The target is the bacterial divalent-cation tolerance protein CutA.

Target sequence: MPVNHQIILCTCPDQCSAETIAHLLIERHLAACVNILPGLTSIYRWQNTVETAQEHLLLIKSNRQGFPAIETLIKENHPYQIPEIIALPIENGSREYLQWIDSCHSPD

Starting binder sequence: SEEIFEELVAEYDFTPEQRKVARRRILKILDGVARRDGKPLSEEKIRRIIEMQLRWLAKKFKNPEDFEALKQ

Predicted complex (target, then binder):
Amino acid sequence: MPVNHQIILCTCPDQCSAETIAHLLIERHLAACVNILPGLTSIYRWQNTVETAQEHLLLIKSNRQGFPAIETLIKENHPYQIPEIIALPIENGSREYLQWIDSCHSPD
Amino acid sequence: SEEIFEELVAEYDFTPEQRKVARRRILKILDGVARRDGKPLSEEKIRRIIEMQLRWLAKKFKNPEDFEALKQ
């Protein structure tokens, strides 16, 4: 099985941003599935102050070939100047599920 | 940003209660984004965020259960 399947993590500030990006990714055949996880507490340093924010996490199921287009779409639609866009390789998955991910990207 | 919100929300047929909920939520989001970016938002960015938020809220406000959830 090729090591081309990826989960892309993207953090959004609110439900609207998360749903907007998720729907666009599916509509444009860039992702097989997008999970939106609410209730994310983000803790980070900003201007020497530790900040806390409530955010949403997107889990985007796709492949390596799709990452540049996904990154472009997210940057065009994300409220943040520098959005979190991190890809993790899927080391293993059930064969039928991974084949399904491949089928959701239109070849040719 | 509140002036831009009032300009854009006028294009929507919201009840006074719906408009109040939209104002509160959108202004909070704008503040959060500005803090996260570490810079004041440009007018262009503010308009884009408000427009996206209003379109989404207009859809949510059509469902009473969704509206009640958003009032919190």

All structures and binding effects described here are predicted by computation, not measured in a laboratory.

## Step 1: D37->S + Q53->H + K59->E

In the starting binder, D37 rests against target Y80 and Q81 and hydrogen-bonds to the Q81 backbone. Binder Q53 hydrogen-bonds to target D14 and touches C16, while K59 has no lasting contact.

Predicted binding is essentially unchanged, so the starting design remains the current lead. S37 only grazes target W46 and Q81, but H53 keeps both of glutamine's partners, suggesting that histidine can fill the same polar role.

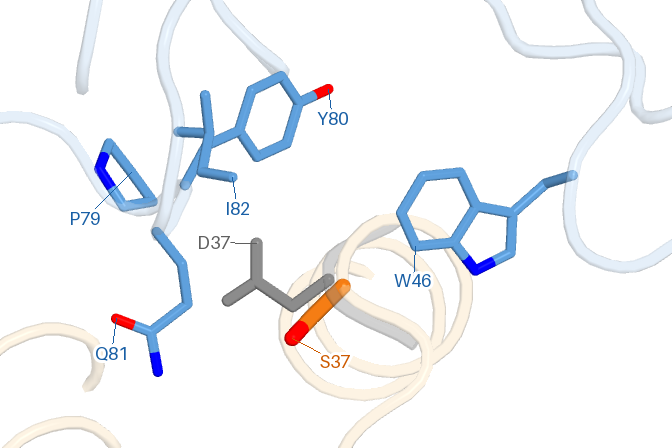
D37->S near target W46, Y80 and Q81, with the old side chain gray, the new one orange and target residues blue. Here and below, any dashes link polar atoms that lie close in one sampled model; a bond that most other predictions lack is treated as absent in the text.

## Step 2: I29->F

Binder I29, on helix 2, lies against target D14.

The edit is predicted to improve binding and is carried forward. F29 reaches target P13 and P79 as well as D14. Aromatic rings sit well against prolines, which probably outweighs the loss of salt bridges to target E19 and E51 elsewhere.

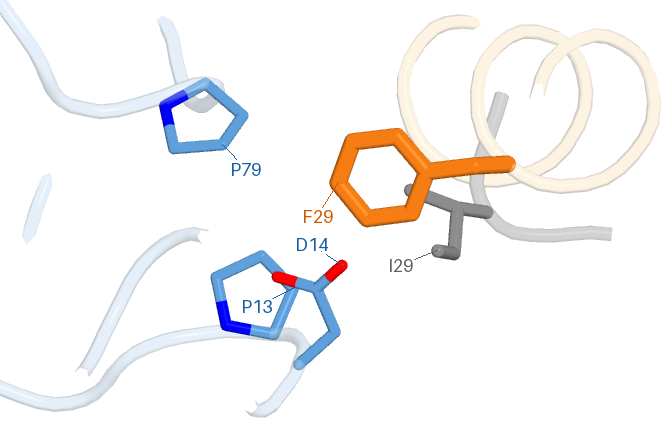
I29->F beside target P13, D14 and P79.

## Step 3: K45->L + I49->V + Q53->R

On binder helix 3, K45 and I49 both touch target P79, and K45 hydrogen-bonds to its backbone. Q53 meets target D14 and C16.

Together the edits are predicted to impair binding severely. R53 forms a salt bridge with target D14 and a hydrogen bond to S17, but L45 and V49 hardly reach P79. The new polar contacts may not repay the looser fit around that proline.

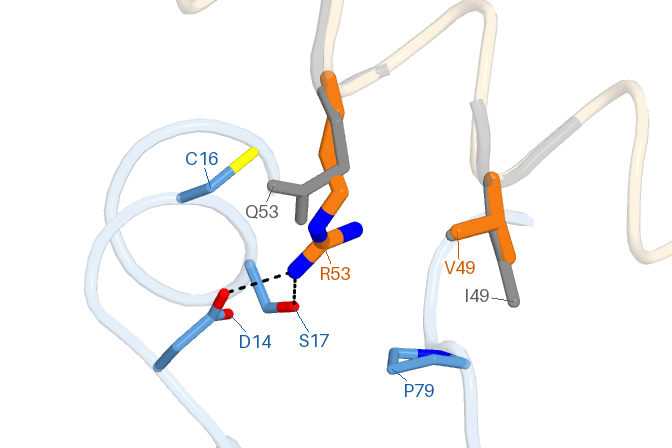
Q53->R and I49->V with target D14, C16, S17 and P79.

## Step 4: F29->M + D37->Q + I49->M

Binder F29 spans target P13, D14 and P79, D37 bonds to the target's Q81 backbone, and I49 leans on P79.

This combination is predicted to impair binding greatly. Q37 and M49 retain their predecessors' contacts, whereas M29 only brushes target D14. Losing the ring is a likely cause, though the edits are not separated here.

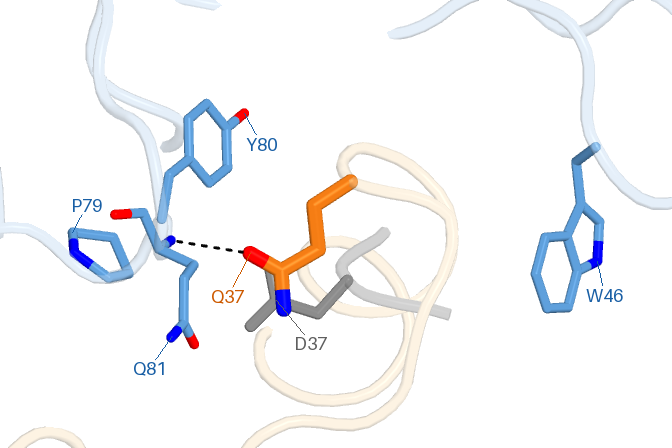
D37->Q among target W46, P79, Y80 and Q81.

## Step 5: K28->E + D37->N

On binder helix 2, K28 has no stable partner, and D37 hydrogen-bonds to the backbone of target Q81.

Predicted binding stays about level, and neither edit is kept. N37 preserves the bond and adds packing against target Y80 and Q81, while binder K45 loses its bond to target P79. E28 stays out of contact, so its reversed charge probably matters little.

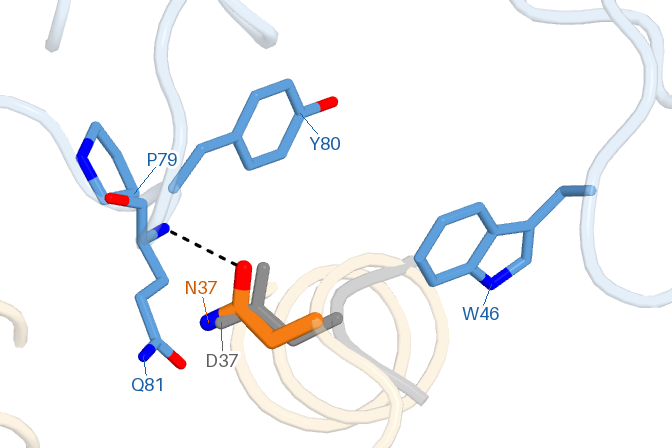
D37->N with target W46, P79, Y80 and Q81.

## Step 6: R35->Q + Q53->F

Binder R35 only skims target W46. Q53 hydrogen-bonds to target D14 and sits against C16.

The pair is predicted to impair binding sharply. Q35 remains marginal, and F53 touches C16 but cannot hydrogen-bond to D14. Leaving that target carboxylate beside a nonpolar ring is the likelier cost, although the lost arginine charge could contribute.

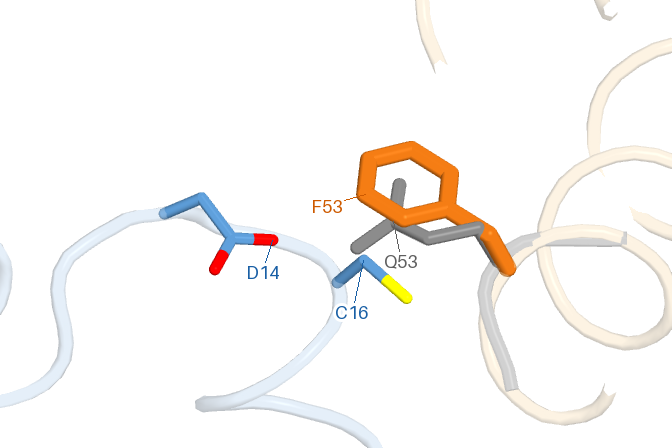
Q53->F next to target D14 and C16.

## Step 7: D37->N

Binder D37, bonded to the target's Q81 backbone, now changes alone.

There is no appreciable change in predicted binding, and the current lead stands. As in step 5, N37 keeps the bond and settles against target Y80 and Q81, while binder K45 loses its bond to target P79 and binder M52 leaves target S17. These changes may cancel out.

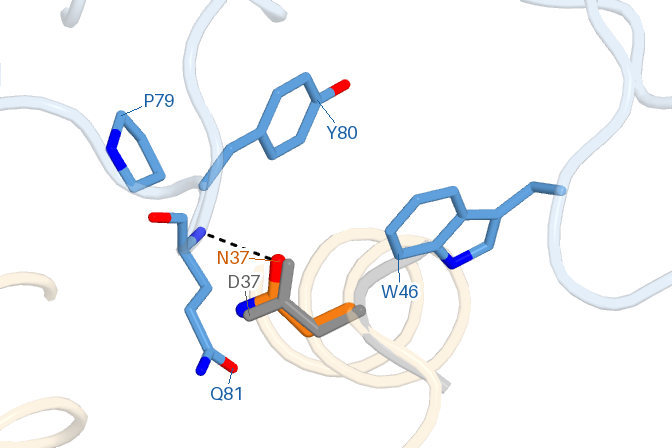
D37->N beside target W46, P79, Y80 and Q81.

## Step 8: F29->D + D37->Q + R48->E

Binder F29 covers target P13, D14 and P79, D37 bonds to target Q81, and R48 just reaches target E76.

These edits are predicted to impair binding drastically. No reliable bound arrangement emerges, so contacts cannot explain the result. Repulsion is plausible, since the new carboxylates at 29 and 48 would face the acidic D14 and E76.

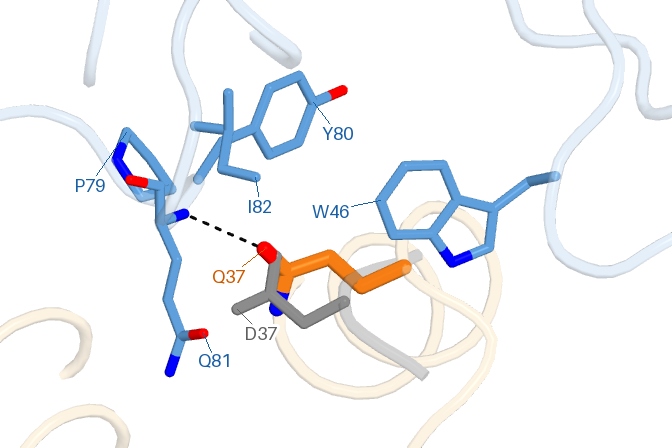
D37->Q near target W46, P79, Y80 and Q81.

## Step 9: F29->A + L57->F

The binder's F29 ring contacts target P13, D14 and P79, while L57, on helix 3, makes no persistent contact.

The variant is predicted to impair binding. A29 loses both prolines and scarcely meets D14, and F57 finds no partner. A ring at 57 apparently cannot replace the one at 29.

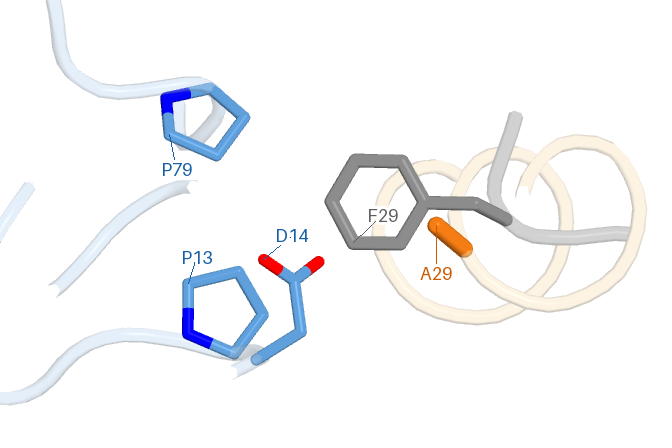
F29->A with target P13, D14 and P79.

## Step 10: R36->S

Binder R36, on helix 2, lies along target Y44 and Y80, and its backbone hydrogen-bonds to target W46.

Shortening it is predicted to impair binding. S36 still touches Y80 but no longer Y44, suggesting that arginine's length and flat guanidinium group help it cover both tyrosines.

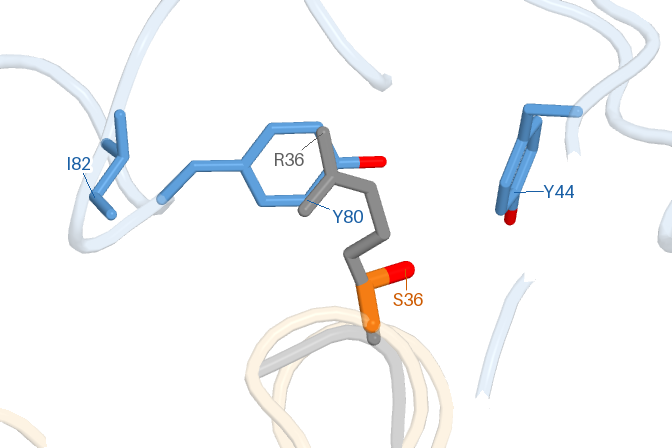
R36->S beside target Y44, Y80 and I82.

## Step 11: D37->N + R48->H + Q53->H

Binder D37 bonds to the target's Q81 backbone, R48 grazes target E76, and Q53 engages target D14 and C16.

The three edits are predicted to improve binding, and all join F29 in the current lead. N37 bonds to the backbones of target P79 and Q81 and rests on Y80 and Q81. H48 touches and hydrogen-bonds to target N77, while H53 preserves glutamine's contacts.

Unlike aspartate, asparagine can donate a hydrogen bond to a backbone carbonyl. Yet it made no difference alone, so the gain probably involves one or both histidines, or the combination.

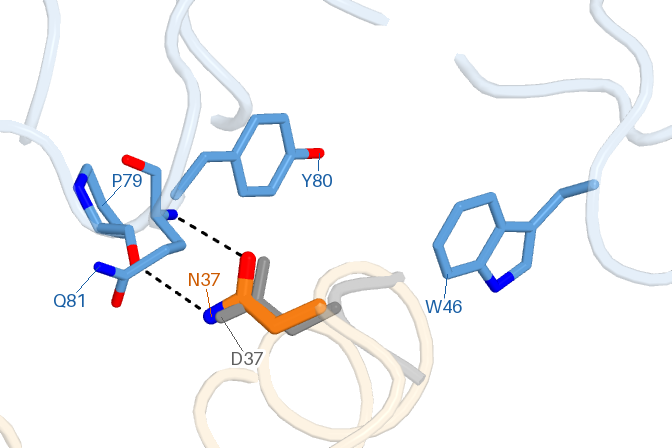
D37->N among target W46, P79, Y80 and Q81.

## Step 12: F29->Q

In the current lead, binder F29 still sits against target P13, D14 and P79.

This single edit is predicted to impair binding severely. Q29 hydrogen-bonds to D14 but gives up both prolines, and binder N37 loses its bond to target P79. A polar contact seems a poor substitute for broad nonpolar packing here.

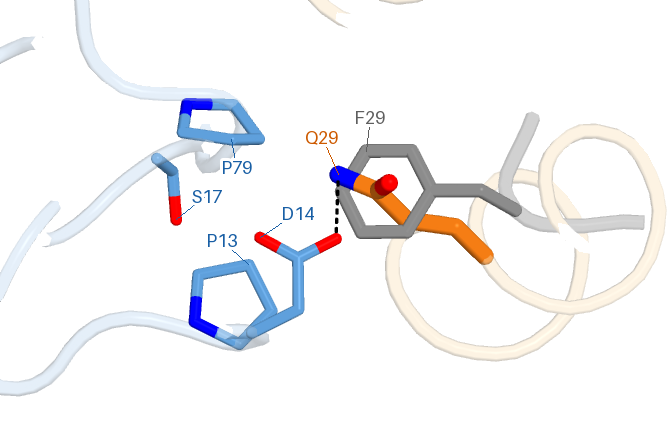
F29->Q near target P13, D14, S17 and P79.

## Step 13: I46->A + E51->A

Neither I46 nor E51, both on binder helix 3, has a steady partner on the target.

The pair is predicted to improve binding and is kept. The alanines also stay out of contact, but binder K45 gains hydrogen bonds to the backbones of target K75 and E76, while some packing on target N77 and Q81 is lost. Direct contacts at the edited sites do not explain the gain. Alanine favors helices and may subtly reseat this one.

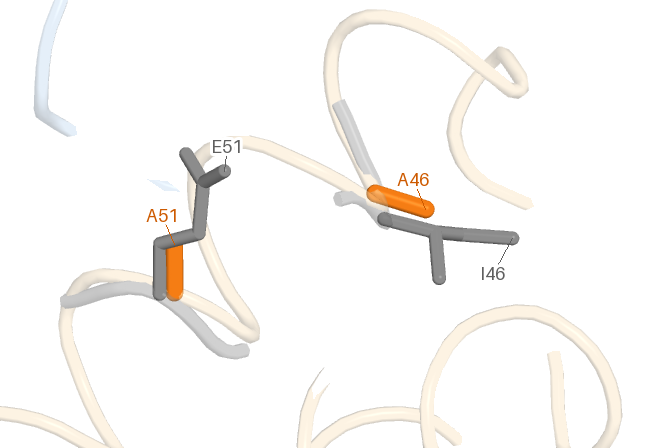
I46->A and E51->A, with no target residue close enough to show.

## Step 14: F29->L + V33->A

Binder F29 and V33, a helical turn apart, share target P79, and F29 also meets P13 and D14.

Shrinking both is predicted to impair binding. A33 still touches P79, but L29 holds only P13 and D14. Leucine appears suitably nonpolar but too small to bridge the prolines, though the smaller residue at 33 may also cost something.

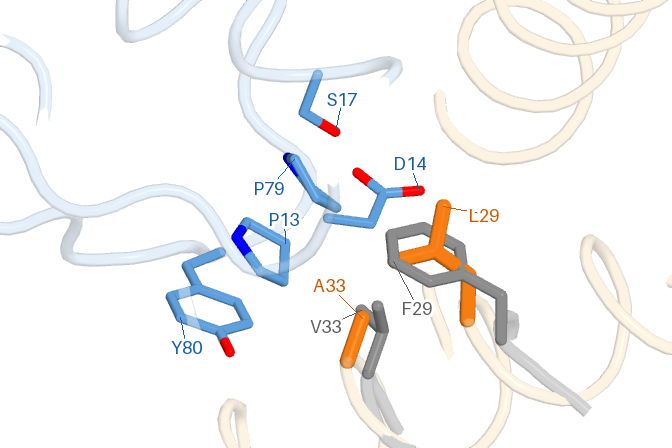
F29->L and V33->A with target P13, D14, P79 and Y80.

## Step 15: F29->N + R36->L + K60->D

Binder F29 bridges target P13 and P79. R36 lies against target Y44 and Y80, hydrogen-bonds to Y80 and forms a salt bridge with target E55. Binder K60 only brushes target Q15.

The set is predicted to impair binding greatly, and the modelled complex is too uncertain to assign contacts. Removing both the ring and the arginine probably weakens two anchors at once.

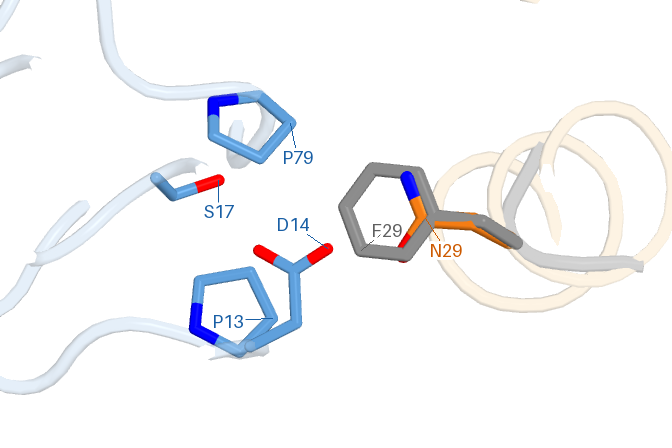
F29->N near target P13, D14, S17 and P79, with the variant overlaid on the earlier design's pose.

## Step 16: F29->K + K39->H + K45->Q

Binder F29 rests on target P13, D14 and P79, and K39, in a loop, skims target Q81. Binder K45 bonds to the backbones of target K75, E76 and H78.

These changes are predicted to impair binding heavily, leaving no trustworthy placement of the binder. A charge at 29 probably suits the prolines poorly, and glutamine may not reproduce lysine's bonds at 45, but there are no contacts to confirm either idea.

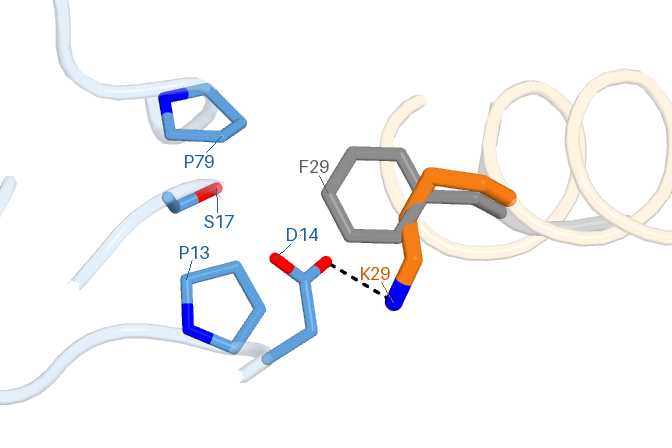
F29->K with target P13, D14, S17 and P79.

## Step 17: N37->L

Binder N37 hydrogen-bonds to the backbones of target P79 and Q81 and nestles against Y80 and Q81.

Leucine is predicted to impair binding sharply. L37 keeps only the packing against Q81, and binder K45 loses its bonds to target K75 and E76. The salt bridge from binder R36 to target E55 also disappears. Since serine was tolerated in step 1, the trouble may be nonpolar bulk against a polar backbone, beyond the missing bonds alone.

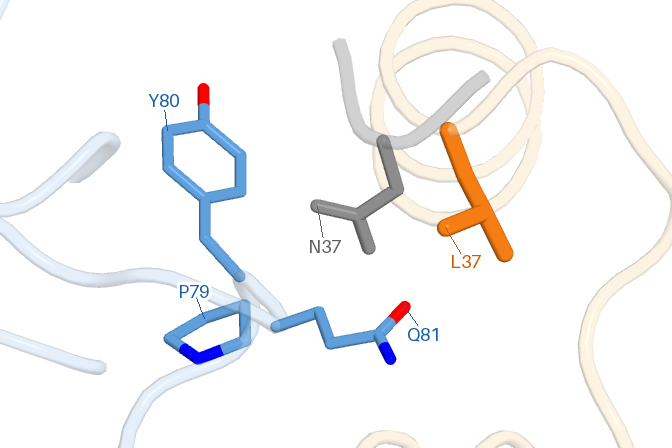
N37->L beside target P79, Y80 and Q81.

## Step 18: R36->I + N37->I

Binder R36 engages target Y44, E55 and Y80, while N37 holds the target loop from P79 to Q81.

The two isoleucines are predicted to impair binding severely. I36 touches Y80 and bonds through its backbone to target W46, but loses Y44 and E55. I37 merely grazes W46. Short, branched hydrocarbons seem to lack both the reach and the polarity this patch favors.

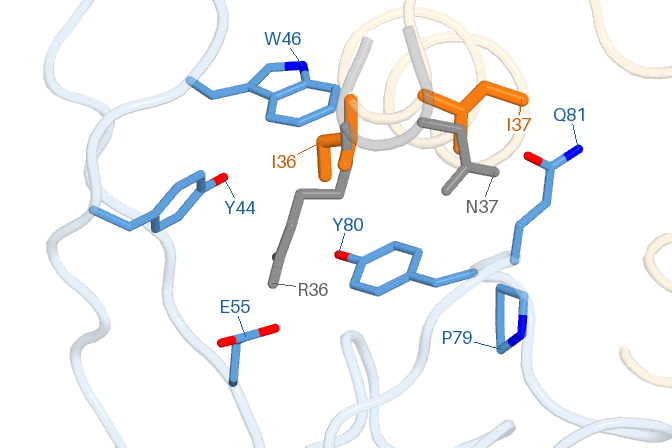
R36->I and N37->I among target Y44, W46, E55, P79, Y80 and Q81.

## Final design and what CutA favors

The best design comes from step 13 and carries I29->F + D37->N + I46->A + R48->H + E51->A + Q53->H. Together these edits are predicted to improve binding greatly over the start, with a confidently modelled interface.

Final binder sequence: SEEIFEELVAEYDFTPEQRKVARRRILKFLDGVARRNGKPLSEEKARHIIAMHLRWLAKKFKNPEDFEALKQ

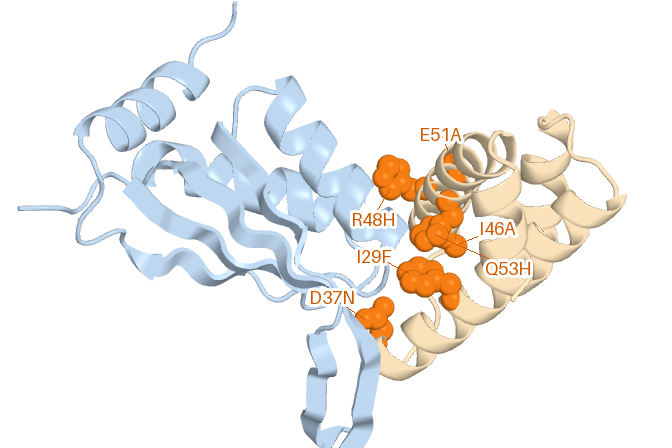
The final complex, with the target pale blue, the binder pale orange and side chains that differ from the start as orange spheres.

On binder helix 2, the predictions favor phenylalanine at 29 to bridge target P13 and P79, and arginine at 36 to reach target Y44, Y80 and E55. Position 37 suits a small polar residue, with asparagine able to bond to the target's P79 and Q81 backbones.

On helix 3, they favor hydrogen-bonding side chains: K45 for the backbone of target K75, E76 and H78, H48 for target N77, and histidine or glutamine at 53 for target D14. Alanines at 46 and 51 help as a pair. All of this helix 3 evidence comes from combined edits. Binder V33 and I49 add nonpolar packing on target P79, M52 on target T20, and W56 on target Q15 and C16, though none is tested alone.

The predictions argue against smaller or polar residues at binder position 29, a short side chain at 36 and bulky nonpolar ones at 37. Less directly, they also disfavor removing target D14's hydrogen-bond partner at 53 or placing acidic residues opposite target D14 and E76.